The target is L-rhamnose mutarotase from Pseudomonadota, an enzyme that interconverts the anomers of the sugar rhamnose. Its site is a patch of helices and neighbouring loops, and the binder is a nanobody, numbered sequentially along its chain. All structures and effects on binding described here are computed, and none has been measured in a laboratory.

Target sequence: MTHRHCFALDLIDQSQAVEAYEAWHRPGKTPAEVITFFRNQGVEDLQIFRAGNRLFMILDLCDEVSAEDFANAGNGAGVMKAWEDKMSAYQQPIVFGSVASQTPSQSWVVMSELFNFKGHL

Starting nanobody: QVQLVETGGGLVQTGGSLRLSCKASGRTSSVQAMGWFRQAPGKERDFVAKIVLEIDYTTYADSVKGRFTISRDNASNMVYLLMNNLKPEDTAVYYCAAGLKAYGNDIRPSAFDYWGQGTQVTVSS

This is the structural model for those sequences.
Amino acid sequence: MTHRHCFALDLIDQSQAVEAYEAWHRPGKTPAEVITFFRNQGVEDLQIFRAGNRLFMILDLCDEVSAEDFANAGNGAGVMKAWEDKMSAYQQPIVFGSVASQTPSQSWVVMSELFNFKGHL
Amino acid sequence: QVQLVETGGGLVQTGGSLRLSCKASGRTSSVQAMGWFRQAPGKERDFVAKIVLEIDYTTYADSVKGRFTISRDNASNMVYLLMNNLKPEDTAVYYCAAGLKAYGNDIRPSAFDYWGQGTQVTVSS
Repeated sequence: MTHRHCFALDLIDQSQAVEAYEAWHRPGKTPAEVITFFRNQGVEDLQIFRAGNRLFMILDLCDEVSAEDFANAGNGAGVMKAWEDKMSAYQQPIVFGSVASQTPSQSWVVMSELFNFKGHL
Repeated sequence: QVQLVETGGGLVQTGGSLRLSCKASGRTSSVQAMGWFRQAPGKERDFVAKIVLEIDYTTYADSVKGRFTISRDNASNMVYLLMNNLKPEDTAVYYCAAGLKAYGNDIRPSAFDYWGQGTQVTVSS
């Protein structure tokens, strides 16, 4: 059984950033050590979707691993830090509301589930 | 492990120009963004300009747009701030900053990991 987590993030709204980010995520382009890290940390699946400069990530973790456990393991892993630092060149924080009322968020923002069809049986 | 040294500050008349330089040394291959901040006496450190090195994406404070230009030299680990049409309110210590993460429009001082010692810019009336 897996638990699904959803995250949002923005790319810099510039064609060069979007194209470079996509290129890094094509099969064979993401560093093998990053892929191995995901497998070792209980990732059952990880997908990233894009609409314009908006990203949506779906992360399926095995039952034994919480999202917090996964995040903590990544923070302690030099390979993930190097990968995340490089990807940050193409990313920007999601800003909620006006600049005066909002501090820029860090990287990926956790999304809350609004609707679950199976919960309406 | 990244050192930043600013040069090019000085005294200039209102309407004048200066070009600040920042030399990065050490483990510079890990730097994803560089920027300029400034601090006037009794004020907090304010954002001026930022460049994301991989794609040359630039961000400016509203107060300097159209007057200041951030640029870089790909070969030399140098970042520049060309300041035109200087005003007395531009008087400040200018700091070069470098970040291991870029994050586009994240202009907070806390987004930057390394800082120079600063160079004084004084704009006389």

The helical part of the site includes the target's Q16, K81, D85, K86, S88, A89 and Y90, and the loops contribute I12, Q14, Q91, Q92, P93 and P104. The nanobody's CDR2 lies against I12, Q16, A89 and Y90. Its CDR1 reaches D85, while CDR3 runs from D85 to P93, with the nanobody's K101 forming a salt bridge to D85. Each step mutates the current lead, initially this starting design, and is compared with it.

The first step, A102G/G104Y in CDR3, is predicted to be damaging. In the lead, A102 hydrogen-bonds through its backbone to the target's S88, and G104 pairs backbone to backbone with the target's Q91. The variant has no reliable placement on the target. Removing a methyl group may loosen the loop, and a ring may crowd the close approach that glycine allows, but the two effects cannot be separated.

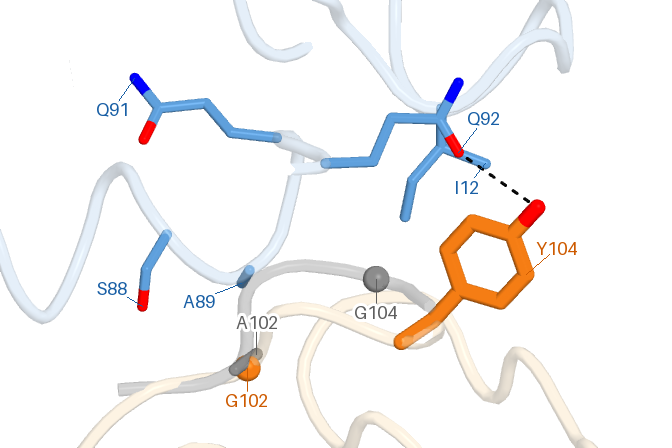
A102G and G104Y near the target's S88, A89, Q91 and Q92, with old side chains in gray, new ones in orange and target residues in blue. These views use one predicted model apiece and draw its polar contacts as dashes; the text counts only contacts that most of the models share.

With Q32P/E54W, the modelled interaction gets much weaker. Q32 in CDR1 rests against the target's D85, while E54 in CDR2 lies on A89 and Y90 and hydrogen-bonds to the latter. Proline restricts the backbone and tryptophan is far bulkier than glutamate. Either could disturb the fit, and no convincing complex emerges to show which.

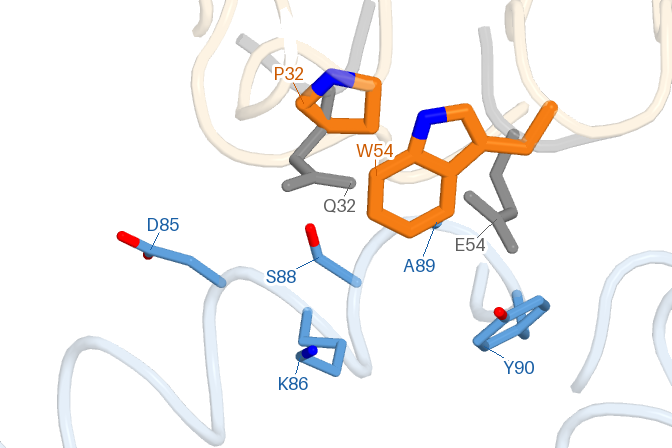
Q32P and E54W beside the target's D85, K86, A89 and Y90.

E54Y/Y103H is predicted to destabilize the complex severely. Besides altering the CDR2 contact with the target's Y90, it replaces a CDR3 tyrosine that lies against the target's S88, Q91, P93 and S107 and shares a backbone hydrogen bond with S88. Histidine is aromatic too, but smaller and more polar, so it may cover that surface less well. The variant's position is uncertain, and either mutation could be responsible.

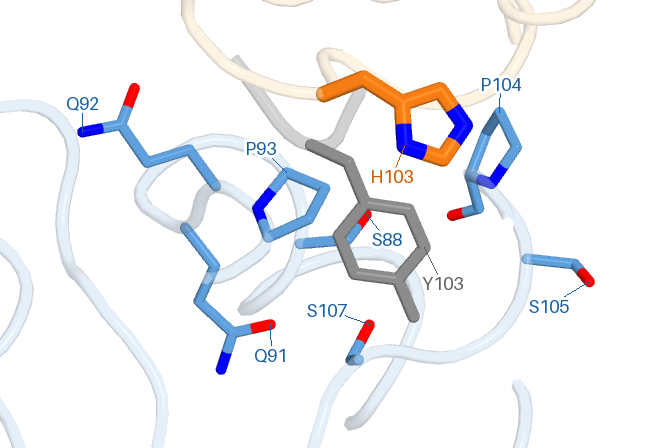
Y103H among the target's S88, Q91, P93 and S107.

Y103S on its own is predicted to diminish binding sharply. Serine keeps a hydroxyl and could in principle make the same backbone bond to the target's S88, yet the nanobody no longer settles into a definite orientation. The loss belongs to this position alone, which suggests that the broad tyrosine ring matters, as a surface against the target's P93 or as a support for the loop.

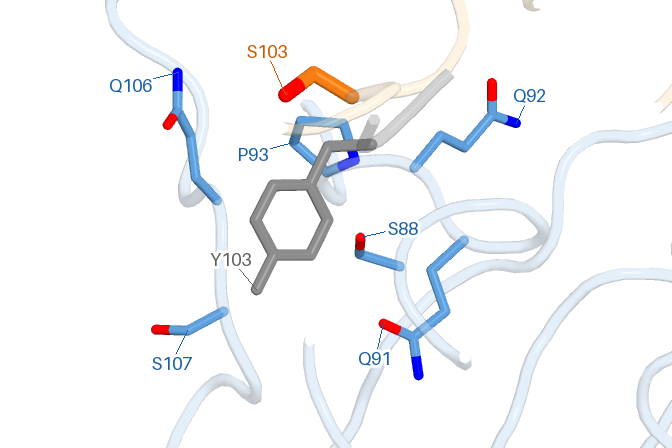
Y103S facing the target's S88, Q91, P93 and S107.

Next comes A102P/G104K, which is predicted to be highly damaging. Both positions originally meet the target through their backbones, at S88 and Q91, and the variant cannot be placed with confidence. Proline removes an amide hydrogen and stiffens the chain, while lysine adds a long, charged side chain where there was none. Either might spoil the shape that those bonds require.

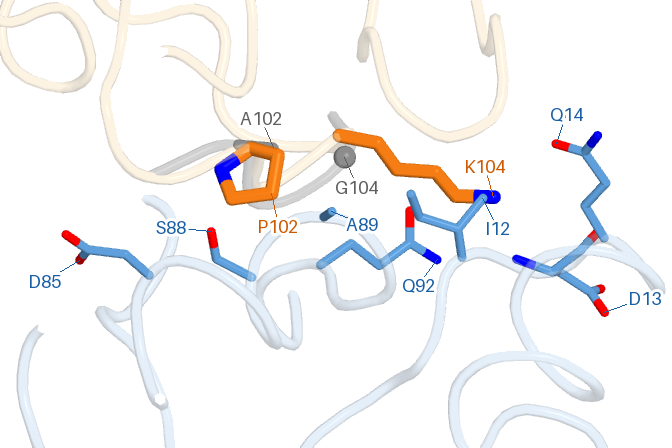
A102P and G104K, with the variant laid onto the earlier design's pose, near the target's I12, S88, A89 and Q92.

The modelled interaction also becomes far weaker with E54L/G104I. Leucine cannot reproduce the hydrogen bond from E54 to the target's Y90, and branched isoleucine is poorly suited to the unusual backbone angles open to glycine, here next to the target's Q91. No dependable binding arrangement remains, so both explanations are tentative.

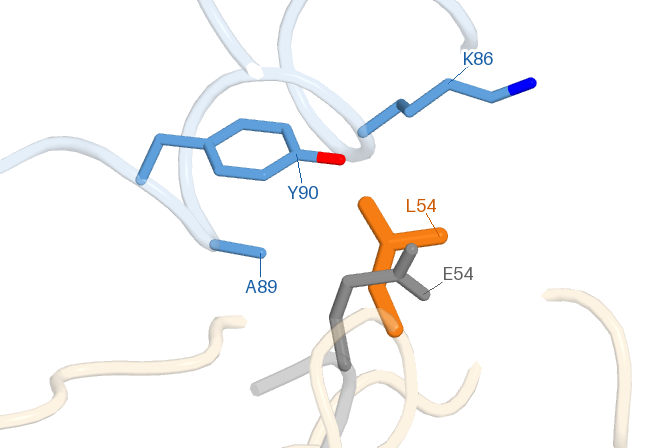
E54L next to the target's K86, A89 and Y90.

Y103N/G104S is predicted to destabilize the complex greatly. These adjacent residues had paired with the backbone of the target's S88 and Q91, and their replacements leave the docking unresolved. Since losing the ring was enough in Y103S, this says little about whether position 104 could accept a small side chain.

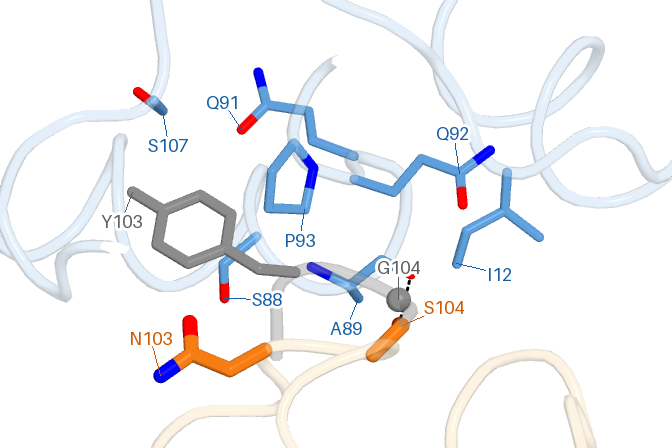
Y103N and G104S near the target's S88, Q91, Q92 and P93.

For Y103R/D106S, a large drop in binding is predicted. Arginine is big, but it is flexible and charged, and probably a poor substitute for a flat ring against the target's Q91 and P93. The nanobody's D106 only grazes P93, so the lost tyrosine is the likelier cause, although the variant gives no trustworthy structure to check.

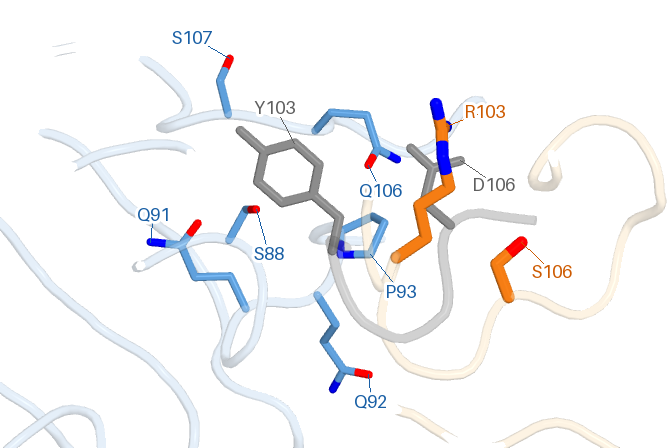
Y103R and D106S by the target's S88, Q91, P93 and S107.

L100E, in CDR3, is predicted to boost binding. The leucine makes only glancing contact with the target's K81, D85 and S88, a polar stretch of helix with little to offer a hydrocarbon side chain. Glutamate forms a salt bridge with K81. It also comes close to the negative D85, but the attraction apparently outweighs the repulsion, perhaps because the nanobody's K101 already pairs with that aspartate. This variant becomes the current lead.

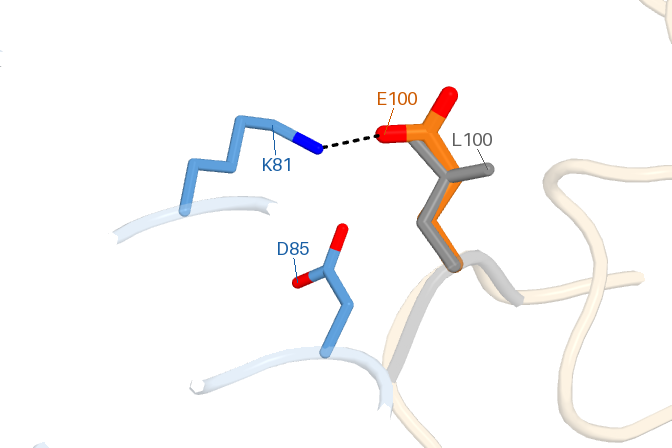
L100E with the target's K81 and D85.

On that background, E54Q/A102D is predicted to be very damaging. Glutamine keeps the size of the residue lying on the target's A89 and Y90 but drops its charge, while aspartate puts a charge where alanine's backbone bonds to the target's S88. The new charge may be hard to accommodate so near the helix, but with no settled pose neither mutation can be singled out.

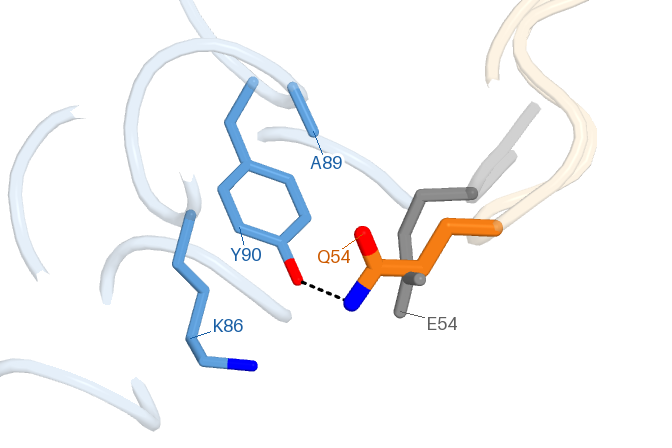
E54Q alongside the target's K86, A89 and Y90.

A102S alone makes the modelled interaction much weaker. The backbone bond to the target's S88 survives, and the new hydroxyl adds hydrogen bonding to the backbone of S88 and A89, so the contacts do not explain the loss. Burying a polar group may cost more than those bonds repay. Together with the glycine, proline and aspartate variants, this suggests a position closely fitted to alanine.

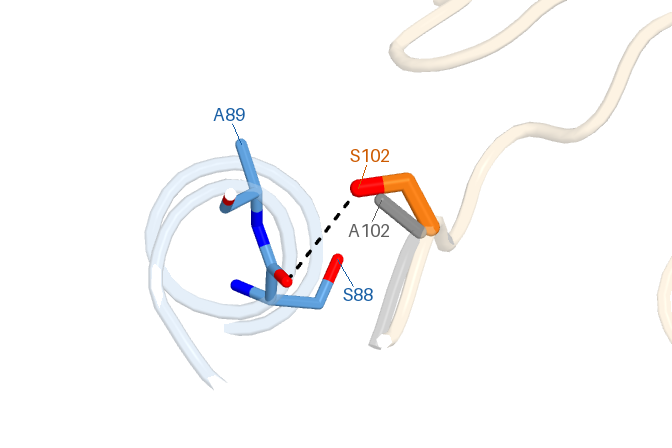
A102S against the target's S88 and A89.

Q32H/N105D is predicted to be advantageous. In CDR1, histidine keeps the contact with the target's D85 and extends it to K86, plausibly because a ring offers a wider face to the helix. In CDR3, N105 only brushes the target's Q92 in the lead, whereas aspartate sits against it and gains a backbone hydrogen bond. Elsewhere, the nanobody's A102 gains contact with A89, its E54 loses the hydrogen bond to Y90, and its D106 leaves P93. The credit cannot be divided, and both mutations pass into the current lead.

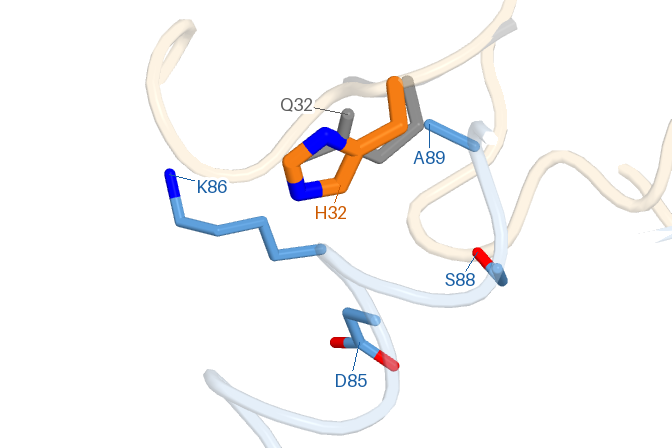
Q32H near the target's D85, K86, S88 and A89.

V52I, in CDR2, is predicted to be tolerated, with essentially no change. Valine and isoleucine are both branched and nonpolar, and both rest on the target's A89. The extra carbon finds no new partner, and the lead keeps valine.

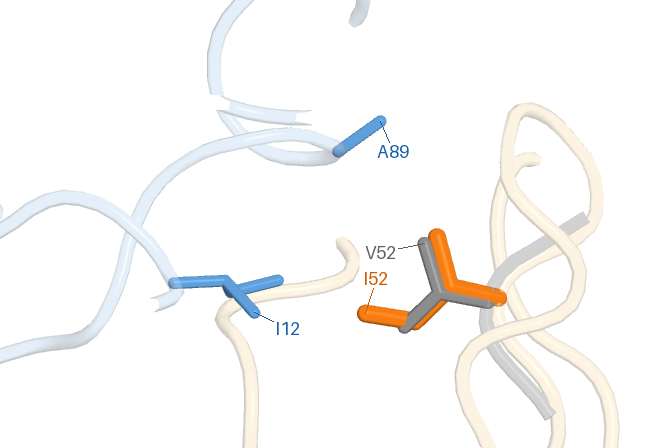
V52I by the target's I12 and A89.

R108K leaves the modelled interaction about as strong as before. This CDR3 arginine lies on the target's P104 and hydrogen-bonds to its backbone, while lysine keeps the charge but makes no lasting contact. That contact therefore seems to contribute little, and the lead retains arginine.

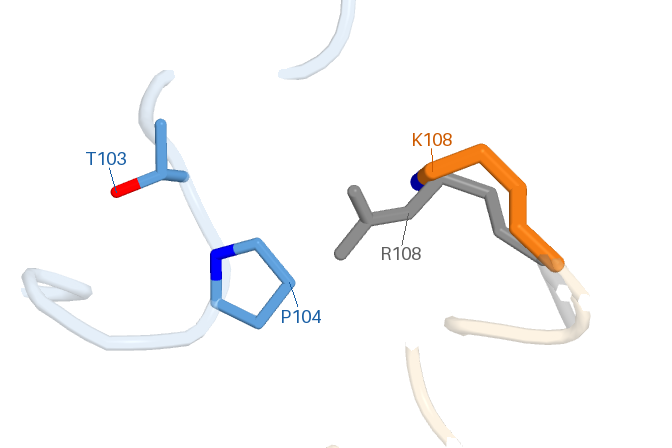
R108K near the target's T103 and P104.

V52I/D106N is predicted to stabilize the complex. Isoleucine again rests on the target's A89, and position 106 goes from no persistent contact to a light touch on the target's P104. The nanobody's K101 gains contact with S88, while its A102 loses A89 and its Y103 loses both its packing and its backbone bond with S88. Because V52I alone was neutral, the gain points to D106N, at least alongside isoleucine. The contacts give no clear reason, though removing a negative charge next to the nanobody's D105 may ease repulsion within the loop. Both mutations are kept.

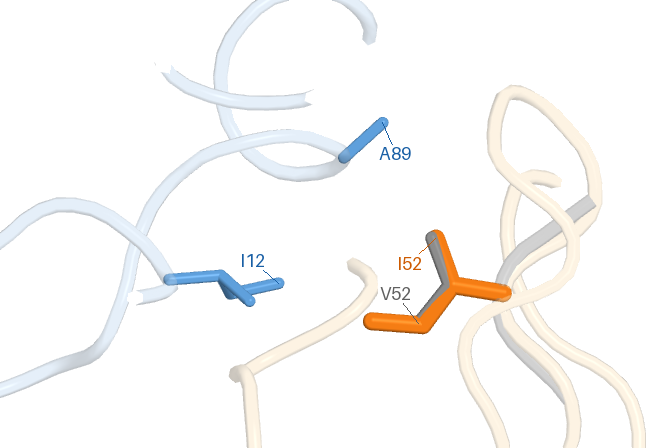
V52I beside the target's I12 and A89.

The best design overall carries Q32H/V52I/L100E/N105D/D106N. It is predicted to bind far better than the starting nanobody, and its interface is modelled with confidence.

Final nanobody: QVQLVETGGGLVQTGGSLRLSCKASGRTSSVHAMGWFRQAPGKERDFVAKIILEIDYTTYADSVKGRFTISRDNASNMVYLLMNNLKPEDTAVYYCAAGEKAYGDNIRPSAFDYWGQGTQVTVSS

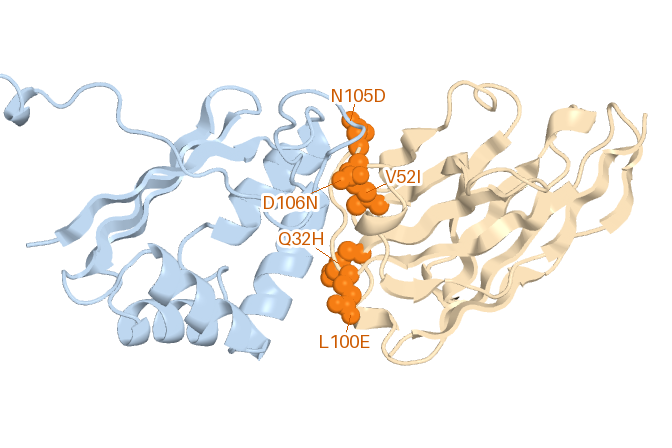
The whole final complex, with the target in pale blue, the nanobody in pale orange and side chains that differ from the start as orange spheres.

The predictions favor a binder that matches the charges on the target's helix, with glutamate at 100 for K81 and lysine at 101 for D85. Histidine at 32, against the target's D85 and K86, and aspartate at 105, hydrogen-bonded to its Q92, are favored as a pair, and neutral asparagine is preferred at 106. In CDR2, valine or isoleucine at 52 suits the target's A89, while the unchanged I55 covers Q16 and Y90 and Y57 covers I12 and Q14. The binder's position 108 accepts either arginine or lysine.

The predictions also favor leaving the binder's A102, Y103 and G104 alone. Even serine is costly at 102 or 103, although Y103 is not among the main contacts of the final complex. Replacing G104 or E54 always accompanied a predicted loss, but only in double mutants, so the case for keeping them is less direct. Above all, avoid shrinking the binder's tyrosine at 103 or adding polar groups at 102, however attractive the extra hydrogen bonds look.